The binder covered a mostly loop-built surface of a TlpA family protein disulfide reductase from Thalassotalea. The patch comprised a tryptophan-bearing loop, two neighboring stretches rich in charged residues, and the edges of several helices. The starting design, an 89-residue minibinder, faced it mainly with its first and third helices.

Target sequence: MTKFFQRFGSMIFALAVSWCANAGSEPSEQLKSRLSALEGQVVYVDFWASWCGPCRQSFPWLNVMQAQYKSRGFTVLSVNVDAKKSFALAFLEEFPASFEVIYDPKGKIARQYDLRGMPSSFIVDRTGEVVATHVGFNEQKQQQYEQEIIALLK

Starting design: QAPSPKELLDDMVDFLADVYGESDEIKEAMYEAFEESIKNGGYFSKDSASKIAQAFRERYKKLREKKGKPLTAEELKKILKEVLKEAKQ

Computed backbone of the complex, before any changes:
Amino acid sequence: MTKFFQRFGSMIFALAVSWCANAGSEPSEQLKSRLSALEGQVVYVDFWASWCGPCRQSFPWLNVMQAQYKSRGFTVLSVNVDAKKSFALAFLEEFPASFEVIYDPKGKIARQYDLRGMPSSFIVDRTGEVVATHVGFNEQKQQQYEQEIIALLK
Amino acid sequence: QAPSPKELLDDMVDFLADVYGESDEIKEAMYEAFEESIKNGGYFSKDSASKIAQAFRERYKKLREKKGKPLTAEELKKILKEVLKEAKQ
């Protein structure tokens, strides 16, 4: 009488639980914590990299937007996706940020948000809901994004 | 100490591999395609990385939607090779 009893379902269940348990890594926890702390504000979440050409155009605009609308409850929060932090720092020497930078060198936040391109951004309203998702940046998109932010700051 | 154009492309490939590569095998296939393309020469400006990343994403999305399941290491390698070759134009 051959005794081979194997609980196939237990192995599958354990693997599934392991995948669920991997949610909430340190960079994702940082972003979640910062968004929670900014409750009641309109938050522009900007994803950028040192290799991103249009990010050179968006950074001066983001600094102006934060300075102009901060007193009305607006905050820029950025996520850098460079694998090497030194590349991000070199970019910031040329294009300073007045806003916070969260570093995502392994792309965990980028993967969680299913980024479609670079730059990408989200607008989070005062209730904490993502109400706009953006891909790319140019003069036309700058005007569109600014109008969306102003509408949320009523 | 600004990174070179090749170093920026390297960093962009790391990003693509981390976002679209689900296993070490897939990541290695993408790095292999990139290194092969660099050895064969290519057009590399400060704008190349953004354009390559965008073109990769568009091809990835189109093929993934048509297939309805994750792309294989060979499919991702092929996409990266095609996009890098087109960047020469």

All structures and outcomes here came from computed predictions of the interface, and no affinity was measured. Each mutant was compared with the working design, the best binder up to that point.

## Mutant 1: Asp18Asn

Asp18, in the binder's first helix, lay against target Lys106. Replacing it with asparagine was predicted to boost binding, and the mutation was kept. Asn18 retained that contact and formed hydrogen bonds with the target's Pro105 backbone and Arg111, although binder Glu22 lost its salt bridge to Arg111. A compact, neutral side chain may have suited this site better than a carboxylate.

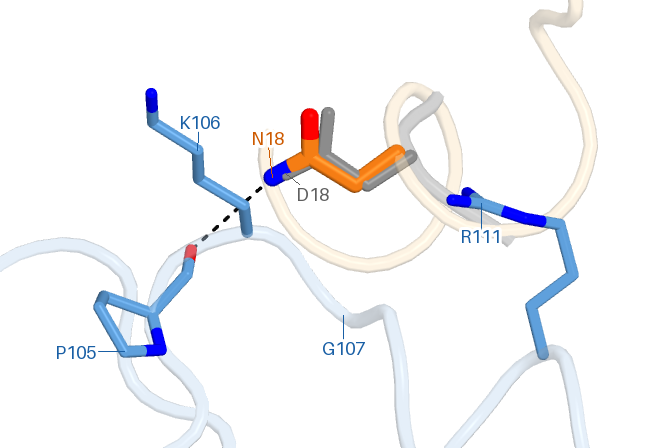
Asp18Asn beside target Pro105, Lys106 and Arg111, with the old side chain in gray, the new one in orange and target residues in blue. Only one of the repeated predictions is pictured each time, with dashes for its possible hydrogen bonds; the description keeps to bonds found in a majority of the models.

## Mutant 2: Glu7Leu

Earlier in the same helix, Glu7 rested on target Phe87. Leucine left predicted binding essentially unchanged and was not adopted. It touched the same ring, while binder Lys46 lost contact with target Arg56. A more hydrophobic partner for Phe87 apparently offered no net advantage.

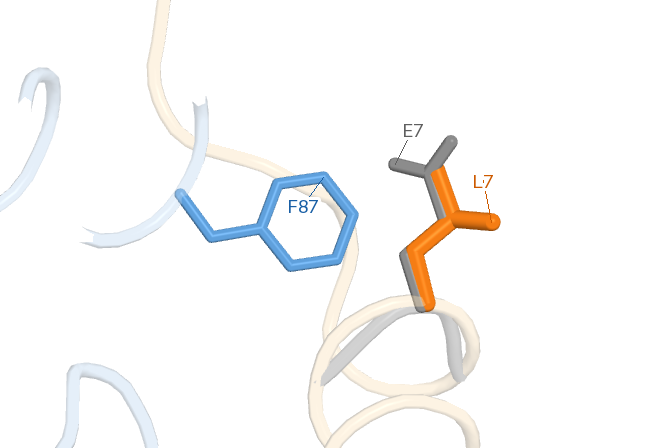
Glu7Leu next to target Phe87.

## Mutant 3: Arg57Lys

Arg57, in the binder's third helix, formed a salt bridge with target Asp114, hydrogen-bonded to the Leu115 backbone and lay against the similarly charged Arg116. The change to lysine was predicted to diminish binding sharply, so arginine stayed. Lys57 kept the backbone bond and touched Leu115 and Arg116, but no longer reached Asp114. A positive charge left beside Arg116 without an acidic partner may have been costly.

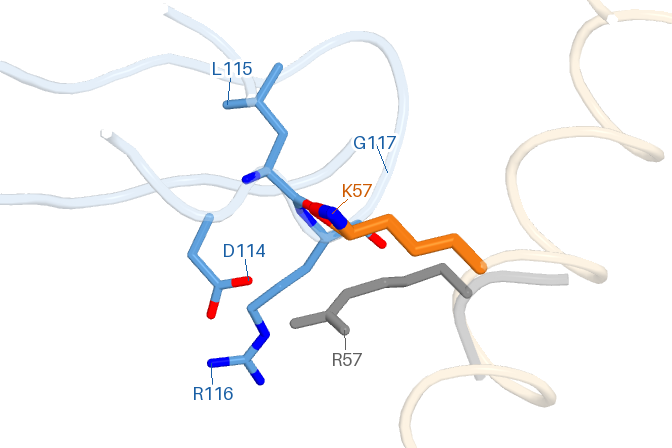
Arg57Lys alongside target Asp114, Leu115 and Arg116.

## Mutant 4: Lys46Glu

The binder's loop residue Lys46 sat against target Arg56, bringing two positive charges together. Reversing its charge had no appreciable effect on predicted binding, and the working design was retained. Glu46 formed a salt bridge with Arg56, touched target Trp51 and made a backbone-to-backbone hydrogen bond with target Gly53. These contacts did not explain the lack of a gain.

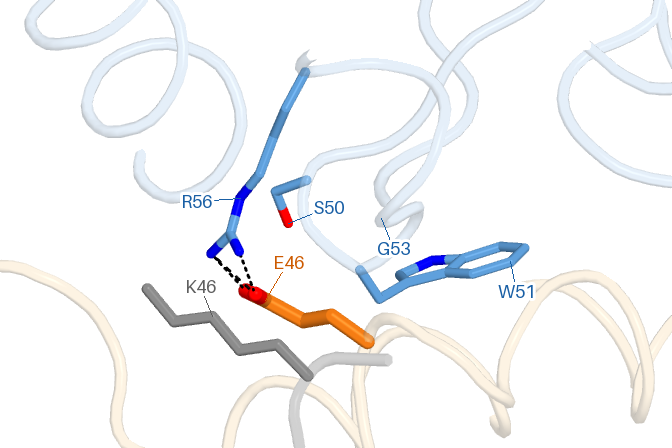
Lys46Glu near target Trp51, Gly53 and Arg56.

## Mutant 5: Gln54Asn

Gln54, in the binder's third helix, had no consistent contact with the target. Shortening it to asparagine was predicted to boost binding, and this mutant became the working design. Asn54 settled against target Gly117 and hydrogen-bonded to the Met118 backbone. The shorter, less flexible side chain probably held its amide in a better position to meet this loop.

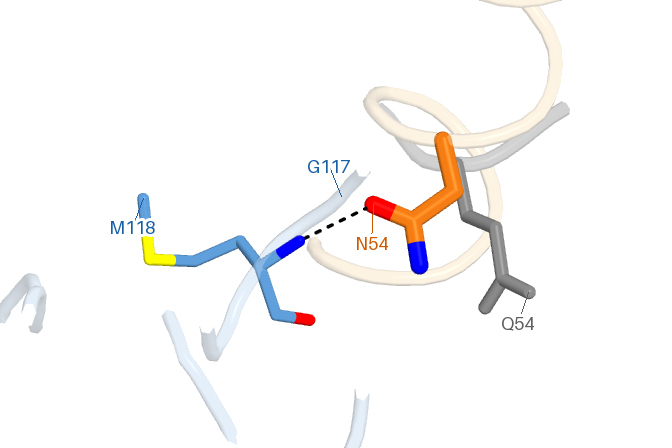
Gln54Asn beside target Gly117 and Met118.

## Mutant 6: Asn18Phe

Binder Asn18 bonded to the backbone of target Pro105 and touched Lys106. With phenylalanine in its place, predicted binding was greatly diminished, and the mutation was discarded. The mutant could not be placed on the target with confidence, so its contacts were unknown. The ring may have been too bulky for the site.

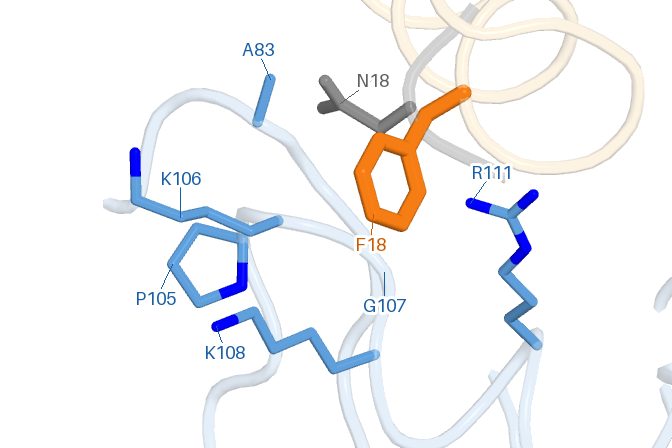
Asn18Phe near target Pro105, Lys106, Gly107 and Arg111.

## Mutant 7: Met12Ala

Met12, in the binder's first helix, packed against target Trp51. Truncation to alanine was predicted to diminish binding and was not carried forward. Ala12 still touched Trp51, but a single methyl group presumably covered less of the indole ring.

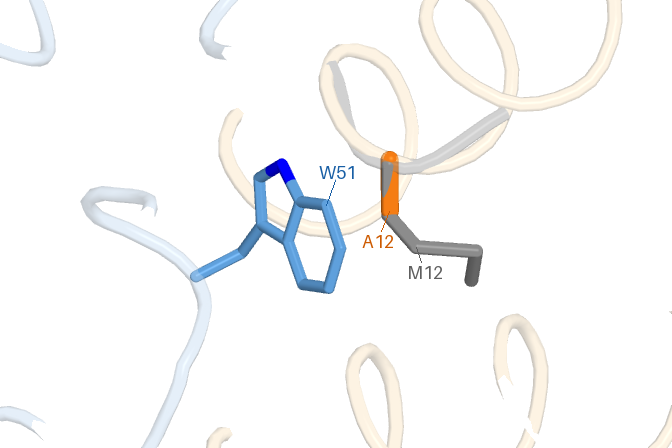
Met12Ala against target Trp51.

## Mutant 8: Asp11Gln

The adjacent binder residue, Asp11, hydrogen-bonded to target Trp51 and to the backbones of Ala83 and Lys84. It also touched Phe87 and the similarly charged Asp82. Glutamine was predicted to diminish binding severely, and aspartate remained. Gln11 preserved the backbone bonds and the Phe87 contact but lost Trp51 and Asp82, while binder Ser50 gained a bond to the target's Met118 backbone. The longer, neutral side chain probably fitted poorly between the two target loops, outweighing any relief of charge repulsion.

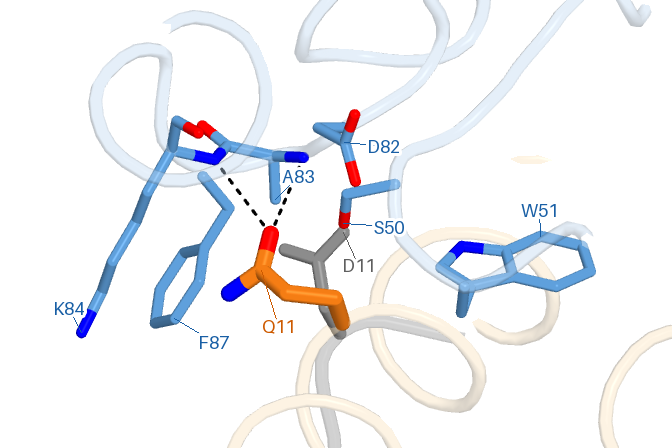
Asp11Gln among target Trp51, Asp82, Ala83, Lys84 and Phe87.

## Mutant 9: Asp11Val

Valine was next substituted for the same aspartate, which linked target Trp51 to the Ala83 and Lys84 backbones. A large drop in binding was predicted, and the mutant was set aside. No reliable bound arrangement emerged. Valine's side chain cannot form hydrogen bonds, and the two substitutions together suggested that the site needed both the short reach and the polarity of aspartate.

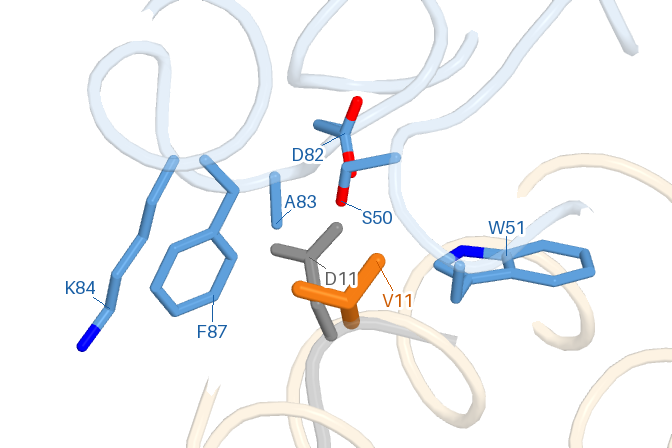
Asp11Val near target Trp51, Asp82, Ala83 and Lys84.

## Mutant 10: Met12Tyr

Binder Met12, still resting on target Trp51, was exchanged for tyrosine. This was predicted to diminish binding markedly, so methionine was kept. Tyr12 touched Trp51, but binder Ala53 lost its contact with that ring and binder Asn54 lost its bond to target Met118. The rigid aromatic group may have displaced the third helix. Taken with the alanine result, this pointed to a need for a flexible side chain of intermediate bulk.

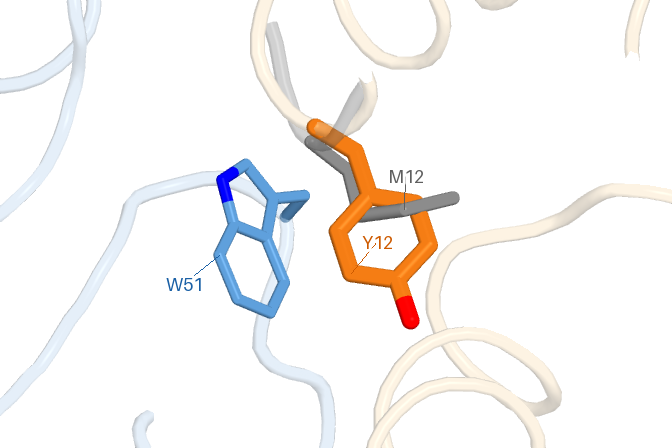
Met12Tyr against target Trp51.

## Mutant 11: Arg57Leu

In the current working design, binder Arg57 bonded to the target's Leu115 backbone and touched Arg116, with no salt bridge to Asp114. Leucine was predicted to boost binding and was adopted. Leu57 gave up the hydrogen bond and nestled against Arg116 and Gly117. Elsewhere, binder Val19 reached target Gly107, and binder Ser50 gained contact with target Cys52 and a backbone-to-backbone bond with Trp51. Unlike lysine, leucine removed the positive charge beside Arg116, which may have allowed closer packing.

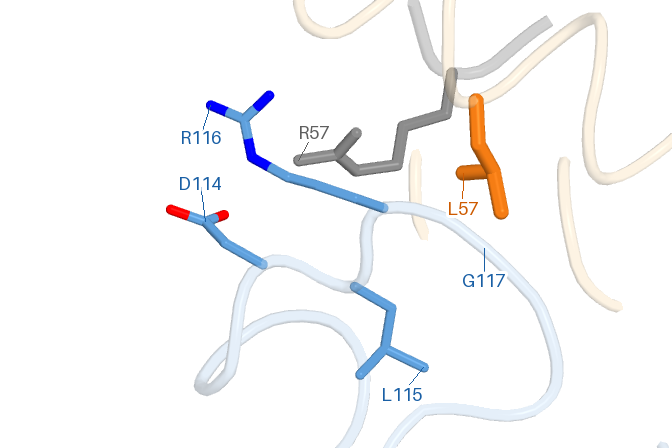
Arg57Leu alongside target Leu115, Arg116 and Gly117.

## Mutant 12: Ser37Ala + Glu58Asp + Lys61Val

Neither Ser37, in the binder's second helix, nor Glu58, in its third, contacted the target consistently. Nearby Lys61 formed a salt bridge with target Asp114 and lay against Arg116. Together, the three mutations were predicted to boost binding, and all entered the working design. Ala37 stayed off the interface, Asp58 grazed Arg116, and Val61 packed against Arg116 without the salt bridge. Binder Phe15 lost contact with target Ala110. Less positive charge near Arg116 may again have helped, but no single mutation could be credited.

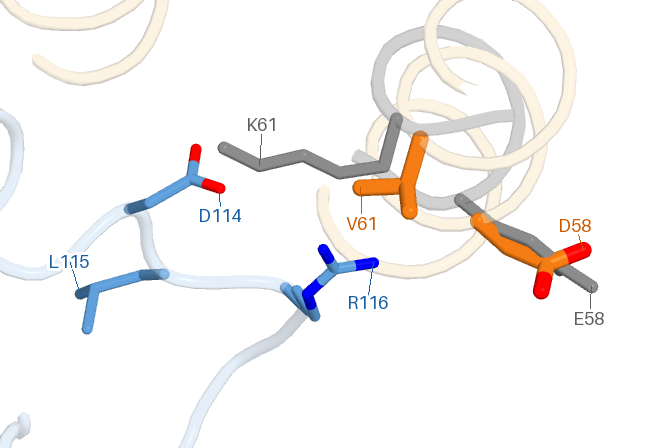
Glu58Asp + Lys61Val near target Asp114, Leu115 and Arg116.

## Mutant 13: Leu8Met

Leu8, in the binder's first helix, contacted target Ser50 and Trp51. Methionine made little difference to predicted binding, and leucine was retained. Met8 touched only Trp51, while binder Asn54 gained a bond to the target's Gly53 backbone. A hydrophobic side chain of similar size seemed an adequate substitute.

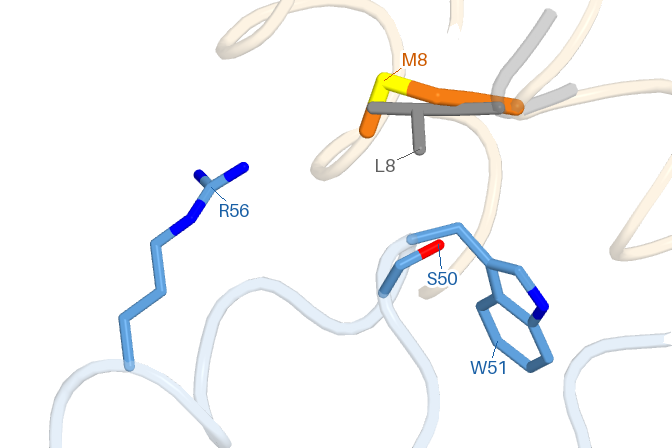
Leu8Met beside target Ser50 and Trp51.

## Mutant 14: Asn18Ala

Binder Asn18, still bonded to the target's Pro105 backbone and touching Lys106, was reduced to alanine. Predicted binding held roughly steady, and the working design stood. Ala18 only brushed target Lys106, Gly107 and Arg111, and binder Asn54 again bonded to the target's Gly53 backbone. The Pro105 bond thus appeared dispensable, suggesting that the earlier gain from asparagine owed more to removing aspartate's charge.

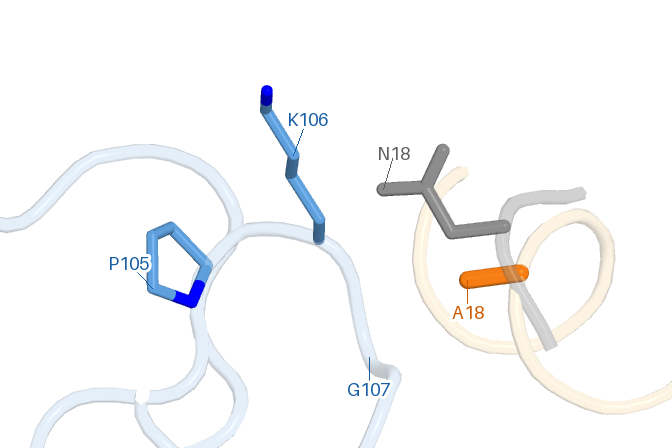
Asn18Ala near target Pro105, Lys106 and Gly107.

## Mutant 15: Leu8Val

Binder Leu8, lying against target Ser50 and Trp51, was shortened to valine. The mutation was predicted to diminish binding and was rejected. Val8 contacted only Trp51. Because methionine had also lost Ser50 without penalty, likelier causes were valine's shorter reach over the indole or its weaker tendency to form a helix.

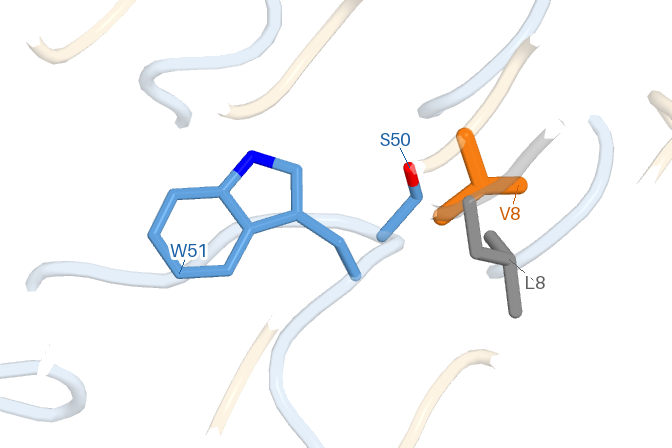
Leu8Val beside target Ser50 and Trp51.

## Final design

The best design overall was mutant 12, which carried Asp18Asn + Ser37Ala + Gln54Asn + Arg57Leu + Glu58Asp + Lys61Val. Its interface was modelled with confidence, and it was predicted to bind far better than the starting design.

Final sequence: QAPSPKELLDDMVDFLANVYGESDEIKEAMYEAFEEAIKNGGYFSKDSASKIANAFLDRYVKLREKKGKPLTAEELKKILKEVLKEAKQ

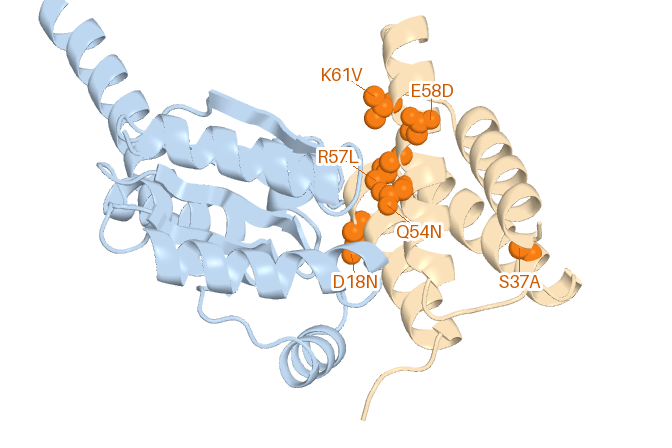
The final complex, with the target in pale blue, the binder in pale orange and side chains that differ from the start as orange spheres.

## What the predictions favored

Target Trp51 anchored the modelled interface, surrounded by binder Leu8, Asp11, Met12, Phe15, Ala49 and Ala53. The predictions favored leucine or methionine at binder position 8 and methionine at 12. Smaller residues at either position, or tyrosine at 12, were unfavorable. Position 11 called for aspartate against the target's Ala83 and Lys84 backbones, despite nearby Asp82, and tolerated neither glutamine nor valine.

Near target Pro105 and Lys106, the predictions favored a small, neutral residue at binder position 18 over aspartate and especially phenylalanine. Along the target loop from Asp114 to Met118, they favored asparagine at binder position 54 to bond with the backbone, and leucine at 57, where lysine was the residue to avoid. Valine at 61 was supported only as part of a combination. Added hydrophobicity at binder position 7 and a new salt bridge from position 46 brought no predicted benefit.